Substitutions in a minibinder against a bacterial nucleotidyltransferase domain

The target is a bacterial polymerase beta nucleotidyltransferase domain-containing protein, possibly a single domain of it.

Target sequence: MMTIDTASANDRFGLKPHTISAIQKVFARHPEIRQAVLYGSRAKGTYRPGSDIDLTLFGDALTYTRLDRIETEIDDLLLPYTVDLSLHAQIDNTDLLDHIQRVGQVFYQRDEFEAT

Starting binder sequence: DEEEEDEEEDLYIKLYKLELKFKYKYVLIMELLRKTPSEEVYRKLEELYIEMYYRLRRIFEEAGIEDEELFMEMYYYILRRIQ

Modelled complex:
Amino acid sequence: MMTIDTASANDRFGLKPHTISAIQKVFARHPEIRQAVLYGSRAKGTYRPGSDIDLTLFGDALTYTRLDRIETEIDDLLLPYTVDLSLHAQIDNTDLLDHIQRVGQVFYQRDEFEAT
Amino acid sequence: DEEEEDEEEDLYIKLYKLELKFKYKYVLIMELLRKTPSEEVYRKLEELYIEMYYRLRRIFEEAGIEDEELFMEMYYYILRRIQ
């Protein structure tokens, strides 16, 4: 199936806009998430149609308990993708950290509030 | 840019992602066991190990690796790292 025009024209990370938006809306409900960074094959452009959506979350207030709740809300979206979530602060593998540094792309950024 | 392009995620990244995912879930289950031990929480731990087994099997299948001894060695290696 020839999908060159759709892949280059309308799909960030090989994902439909509504898929991206749905995931971002979940993140927006959790103010502890300062930023979500996409990495892996979708960030490199080497993904296949069934490739995971690999996201690592930044935020000083994030806990494993919060991560579990976020994952449940993502699962409830019933997307045709596996969304793999992690806390960036908990990654201790230098190869993965280097990979994220080299290829990671911002997927979600919390709206900042001005200091009063 | 070398001539051989990698069309899929590196195997080491897939394996570390598996380890990372199950480590956090293991930590949460162990915290629950410390605070409120119950048959339900022990069942969650067993389900975690089963899920990890099948996800590692999927990674091996996608990589075309049919070495059962290597699979079990990797499974126990990851178990040791998450515990």

All structures here are predicted, and every outcome is computed from their interfaces rather than measured.

1. E to Y at position 9 leaves the ranking about the same. In the binder's first helix, E9 lies against target G40 and near the similarly charged D54, whereas tyrosine rests against target D95. Removing a possible repulsion brings no net gain, and the starting design remains the parent.

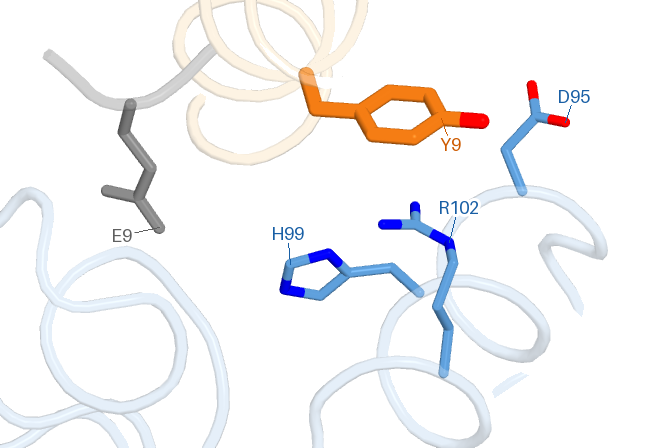
E to Y at position 9 with target D95, H99 and R102, the old binder overlaid on the new pose; in close-ups the old side chain is gray, the new one orange and target residues blue. Dashes in these pictures mark polar contacts in a single prediction; only those that persist from model to model count as bonds in the text.

2. Y to R at position 53 has a neutral predicted effect. Neither side chain at this site in the second helix makes lasting contact with the target, so the new charge has no evident partner there. The parent is kept.

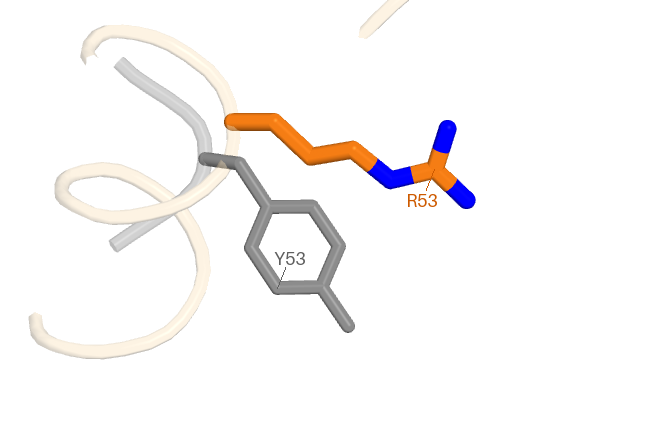
Y to R at position 53, with no target residue near enough to draw.

3. D to Y at position 6 ranks level with the parent. Aspartate only grazes target T46, and tyrosine only grazes target K44. The ring finds little to cover at this edge of the interface and is not retained.

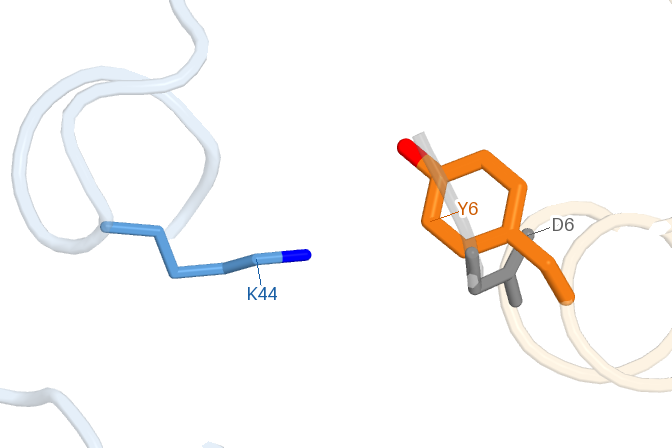
D to Y at position 6 with target K44, the old binder overlaid on the new pose.

4. Y to M at position 12 and K to R at position 25 are together predicted to stabilize the complex. Methionine gives up the tyrosine's faint contact with target D95, while arginine preserves the salt bridge to target E71. Elsewhere, binder Y16 gains a hydrogen bond to target N93 and binder K21 one to the backbone of target L85, although binder E19 approaches the negative target D92. The new bonds may explain the gain, but neither substitution can be credited alone. Both enter the new parent.

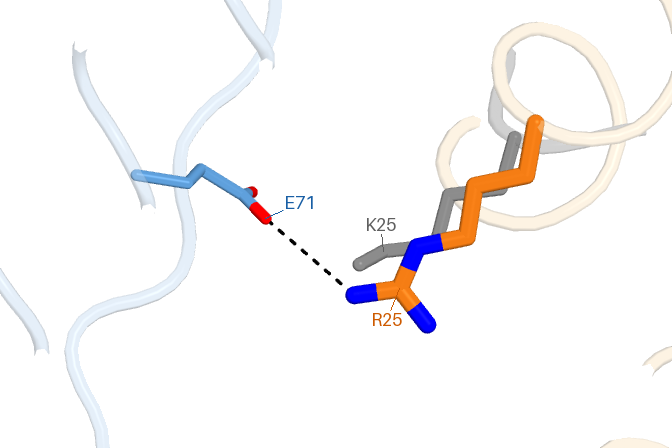
K to R at position 25 with target E71.

5. K to E at position 23, R to G at 25 and R to L at 81 are strongly disfavored by the calculation. Two salt bridges disappear: binder R25 to target E71, and binder R81, in the third helix, to target D92. Position 23 loses its light touch on target Y64, and binder K21 and Y24 lose hydrogen bonds to target L85 and E71. Stripping positive charge from a binder facing acidic residues is a plausible cause, and glycine may also loosen the helix. The parent stands.

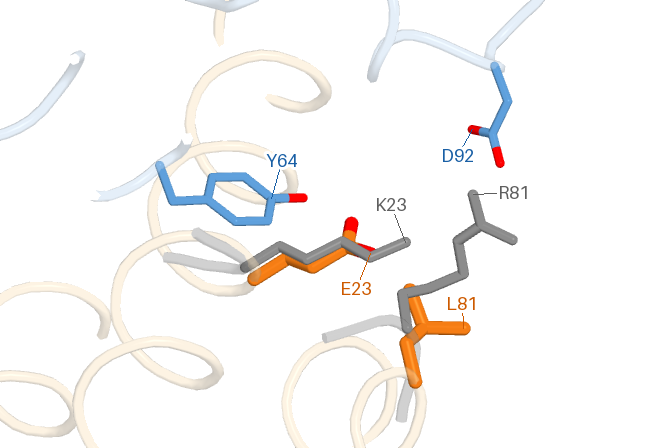
K to E at position 23 and R to L at 81, with target Y64 and D92.

6. With L to V at position 28 and R to K at 81, the design ranks lower. Valine still meets target Y64 and D68, but lysine fails to keep the bridge to target D92. A new bridge from binder K21 to target D84 does not make up the difference. Either arginine's longer reach or leucine's fuller packing could matter, and both substitutions are dropped.

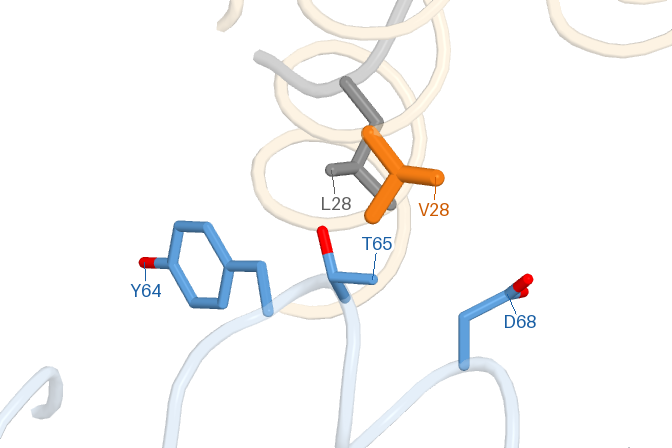
L to V at position 28 with target Y64, T65 and D68.

7. For Y to F at position 16, K to R at 21 and K to Q at 23, the predicted effect is negative. Phenylalanine stays against target N93 and L96 and adds D95, but has no hydroxyl to bond with N93. Arginine keeps the bridge to target E71 without the bond to the L85 backbone, and glutamine no longer brushes target Y64. Binder Y24 also loses its packing against E71. These small losses cannot be separated, and the parent is unchanged.

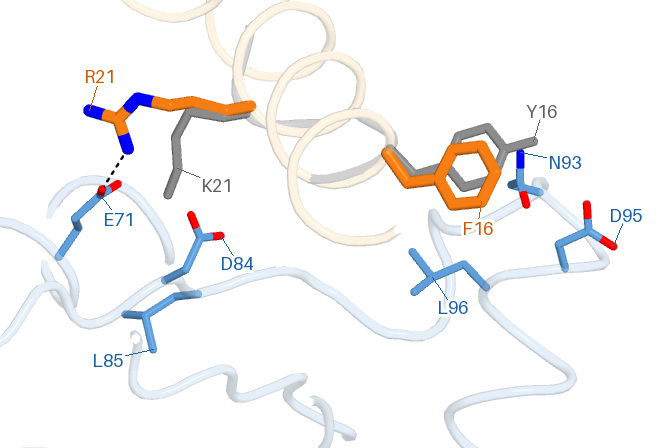
Y to F at position 16 and K to R at 21, with target E71, D84, L85, N93, D95 and L96.

8. L to F at position 28 is predicted to destabilize the complex greatly. Leucine fits against Y64 and D68 on a target helix, whereas phenylalanine holds no consistent contact. Both are hydrophobic, so this single substitution suggests that shape matters, with the rigid ring fitting poorly where a branched chain sits well. Leucine stays.

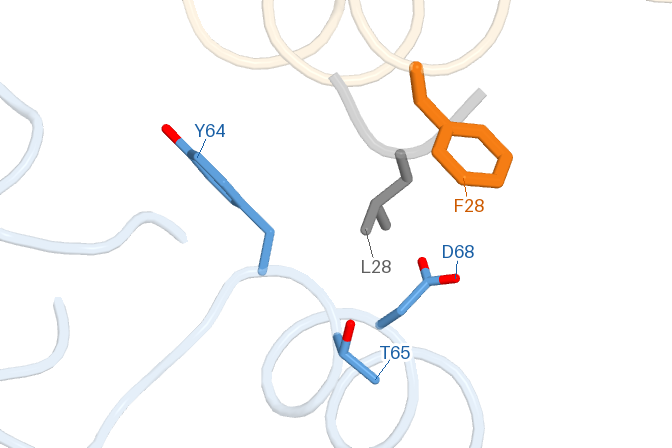
L to F at position 28 with target Y64, T65 and D68.

9. R to N at position 25 ranks below the parent. The short, neutral amide loses the salt bridge to target E71 and forms nothing in its place. Since lysine and arginine both make that bridge, a long, positive side chain appears to suit the site, and arginine is retained.

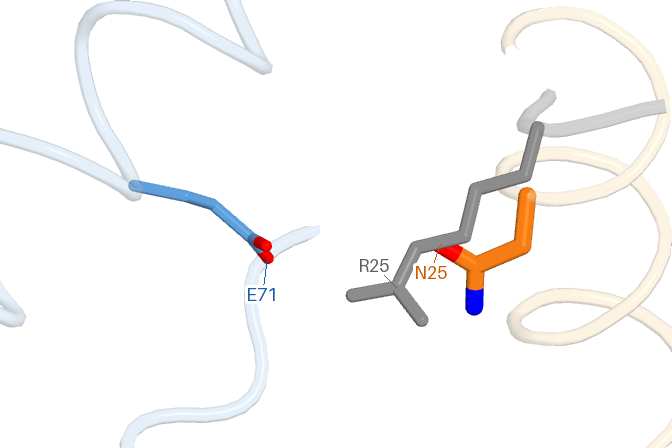
R to N at position 25 with target E71.

10. The calculation heavily disfavors D to H at position 6, K to H at 17 and L to Y at 28. H6 gains a hydrogen bond to target K44, but H17 trades lysine's salt bridges with target D52 and D54 for a hydrogen bond to target Y39. Y28 contacts target Y64 and T65 instead of Y64 and D68. The binder shifts, gaining a bridge from its K14 to target D52 while its Y24 leaves target L67. Short, mostly neutral histidine probably serves the aspartates poorly, though the ring at 28 is also suspect after round 8. None is kept.

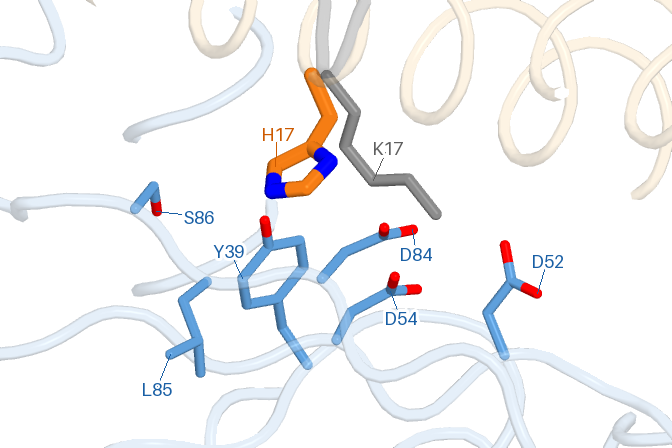
K to H at position 17 with target Y39, D52, D54, D84, L85 and S86.

11. I to V at position 13 has a positive predicted effect. Valine keeps the contact with target H99 and adds target Y39, while binder E9 settles against target K44 and H99. Losing one methylene group may let this end of the helix seat more closely. This design becomes the parent.

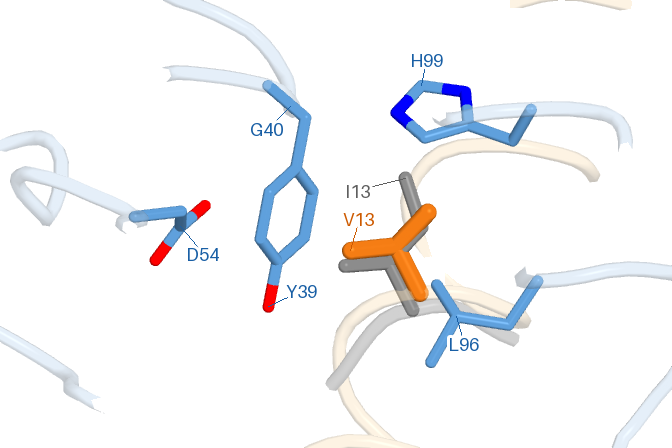
I to V at position 13 with target Y39, G40, D54, L96 and H99.

12. R to K at position 34 and Y to E at 54 make no appreciable difference to the ranking. Neither binder position engages the target before or after, which is consistent with their tolerating even an added charge. The parent carries on.

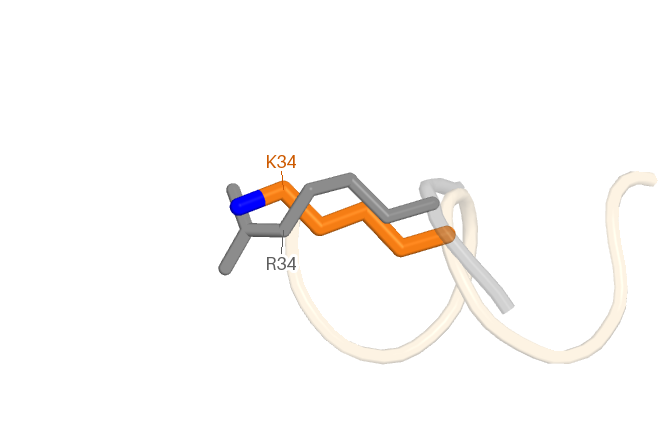
R to K at position 34, with no target residue within drawing range.

13. V to I at position 13, K to G at 23 and V to H at 27 rank far lower. Isoleucine exchanges target Y39 for L96, glycine loses a marginal contact with target Y64, and histidine only skims that ring. Binder E9 leaves target K44, and binder Y16 switches its hydrogen bonding from target N93 to D92. Reversing round 11 probably contributes, as may a flexible glycine within the helix. The set is discarded.

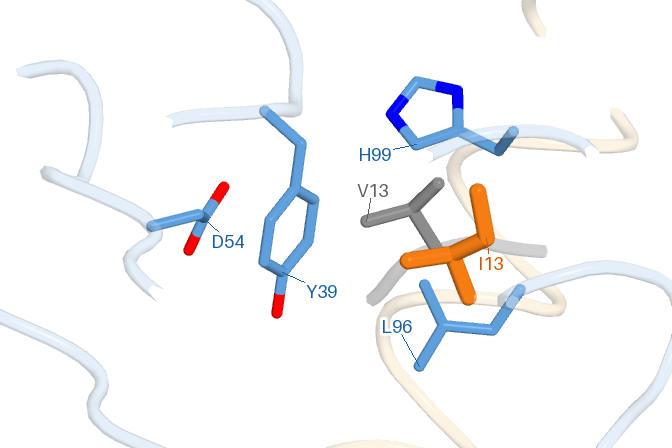
V to I at position 13 with target Y39, D54, L96 and H99.

14. E to R at position 8, Y to V at 16 and V to H at 27 are favored by the calculation. Position 8 stays clear of the target. Valine lies against target N93 and L96 without tyrosine's hydrogen bond, and histidine now rests on target Y64. Binder M12 gains contact with target L96, perhaps using room freed at 16, while binder E9 loses its packing with target K44. No single cause is isolated, but the bond to N93 is evidently dispensable, and H27 can belong to a higher-ranking design. All three pass into the parent.

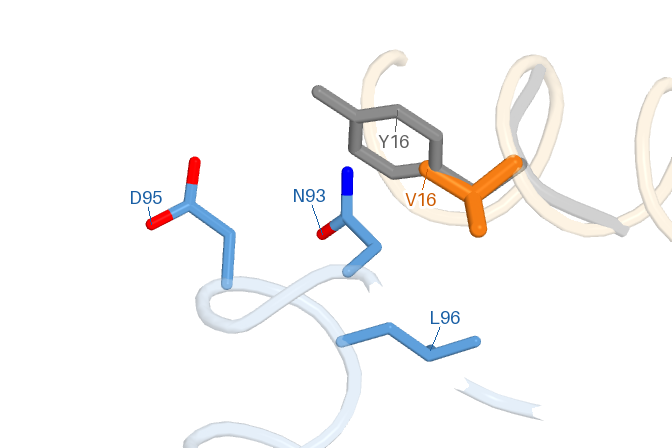
Y to V at position 16 with target N93, D95 and L96.

15. D to T at position 6 and K to R at 21 produce no clear predicted change. Threonine gives up the salt bridge that D6 now makes with target K44. Arginine keeps target E71 and adds both a bridge to D84 and a hydrogen bond to the L85 backbone. Loss and gain may cancel, and neither substitution is adopted.

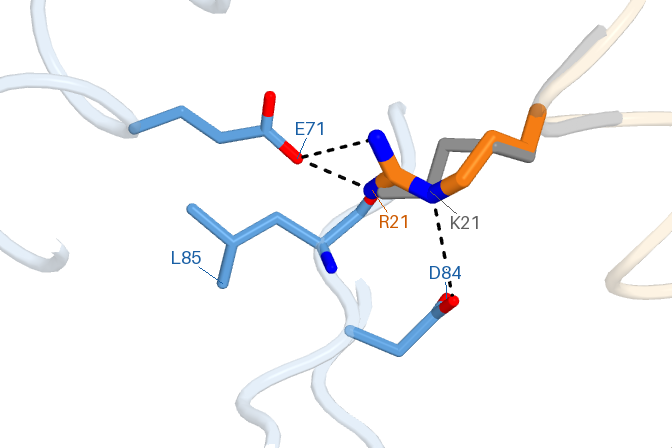
K to R at position 21 with target E71, D84 and L85.

16. After R to Q at position 55, M to T at 74 and Y to N at 76, the ranking is essentially unchanged. These sites in the second and third helices make no sustained target contact. Binder K21 loses its bridge to target E71 without apparent cost, suggesting that this pair is not decisive. The parent remains.

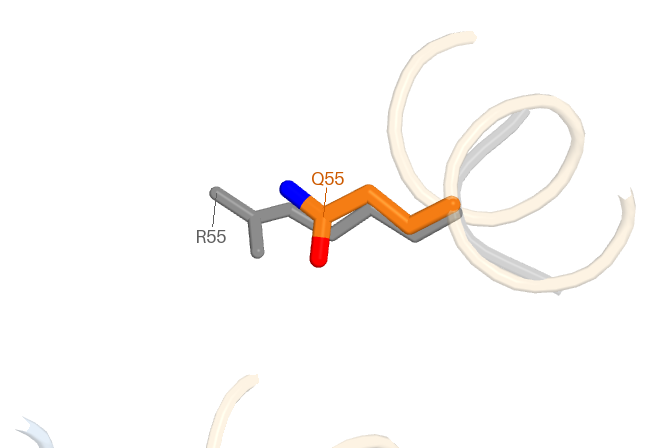
R to Q at position 55, with no target residue close enough to show.

17. H to F at position 27, R to A at 34 and R to V at 58 are neither favored nor disfavored. Phenylalanine meets target Y64 as histidine does, so histidine's polar atoms seem unnecessary. The other two positions remain away from the interface, and the parent is retained.

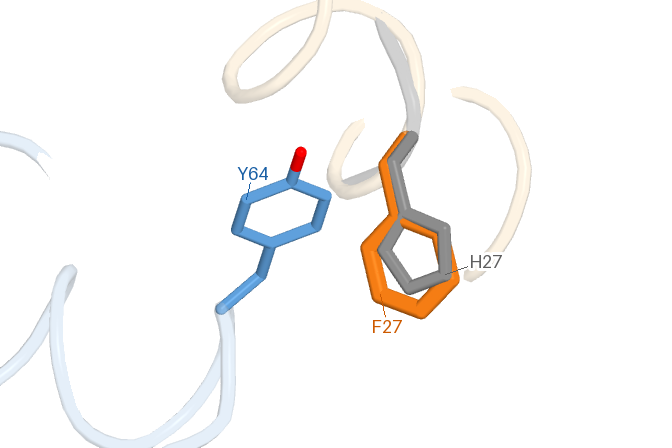
H to F at position 27 with target Y64.

18. Y to R at position 24, P to A at 37 and Y to E at 54 rank alongside the parent. Tyrosine covers target Y64, L67, D68 and E71, hydrogen bonding to E71 and the D68 backbone. Arginine still lies along Y64 and L67 and forms salt bridges with both acidic residues, so its long chain and charged tip may do equivalent work. Binder positions 37, in a loop, and 54 do not engage the target. The substitutions are not carried forward.

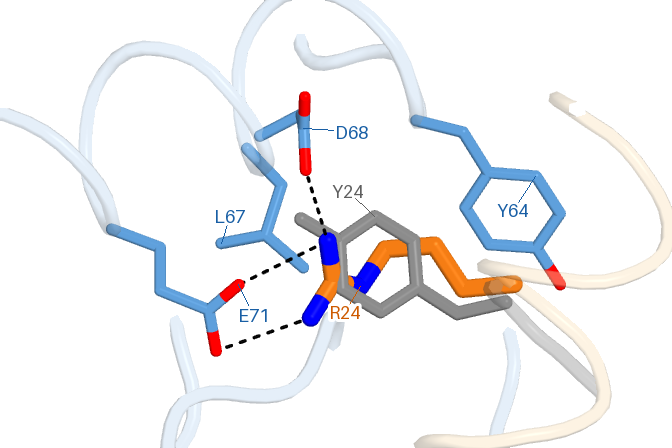
Y to R at position 24 with target Y64, L67, D68 and E71.

The best design comes from round 14. It has a confidently predicted interface, ranks far above the start, and carries R8, M12, V13, V16, R25 and H27.

Final binder sequence: DEEEEDEREDLMVKLVKLELKFKYRYHLIMELLRKTPSEEVYRKLEELYIEMYYRLRRIFEEAGIEDEELFMEMYYYILRRIQ

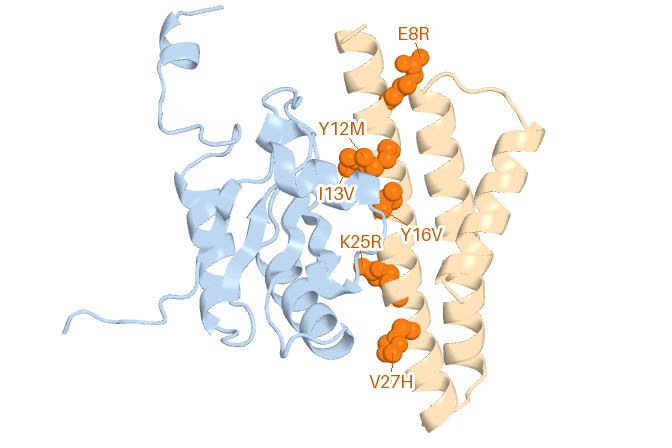
The final complex, with the target pale blue, the binder pale orange and side chains that differ from the start as orange spheres.

Against this target, the predictions favor an interface carried by the binder's first helix. Its acidic D6, E9 and D10 face target K44, with E9 also reaching R102 and H99. Nonpolar residues follow: M12 and V16 at target L96, a compact V13 at H99, and L20 at I91. Long, positive side chains suit the acidic sites, with binder K17 at target D52 and D54, K21 at E71, and R81 from the third helix at D92. Arginine is preferred to asparagine at 25, although its bridge is not evident in the final model. Around target Y64, the calculation accepts tyrosine or arginine at binder position 24 and histidine or phenylalanine at 27, and prefers leucine at 28.

The clearest substitutions to avoid are phenylalanine at 28, asparagine at 25 and a return to isoleucine at 13. Glycine in the first helix and replacements for K17 or R81 also appear only in lower-ranking designs, though always alongside other changes.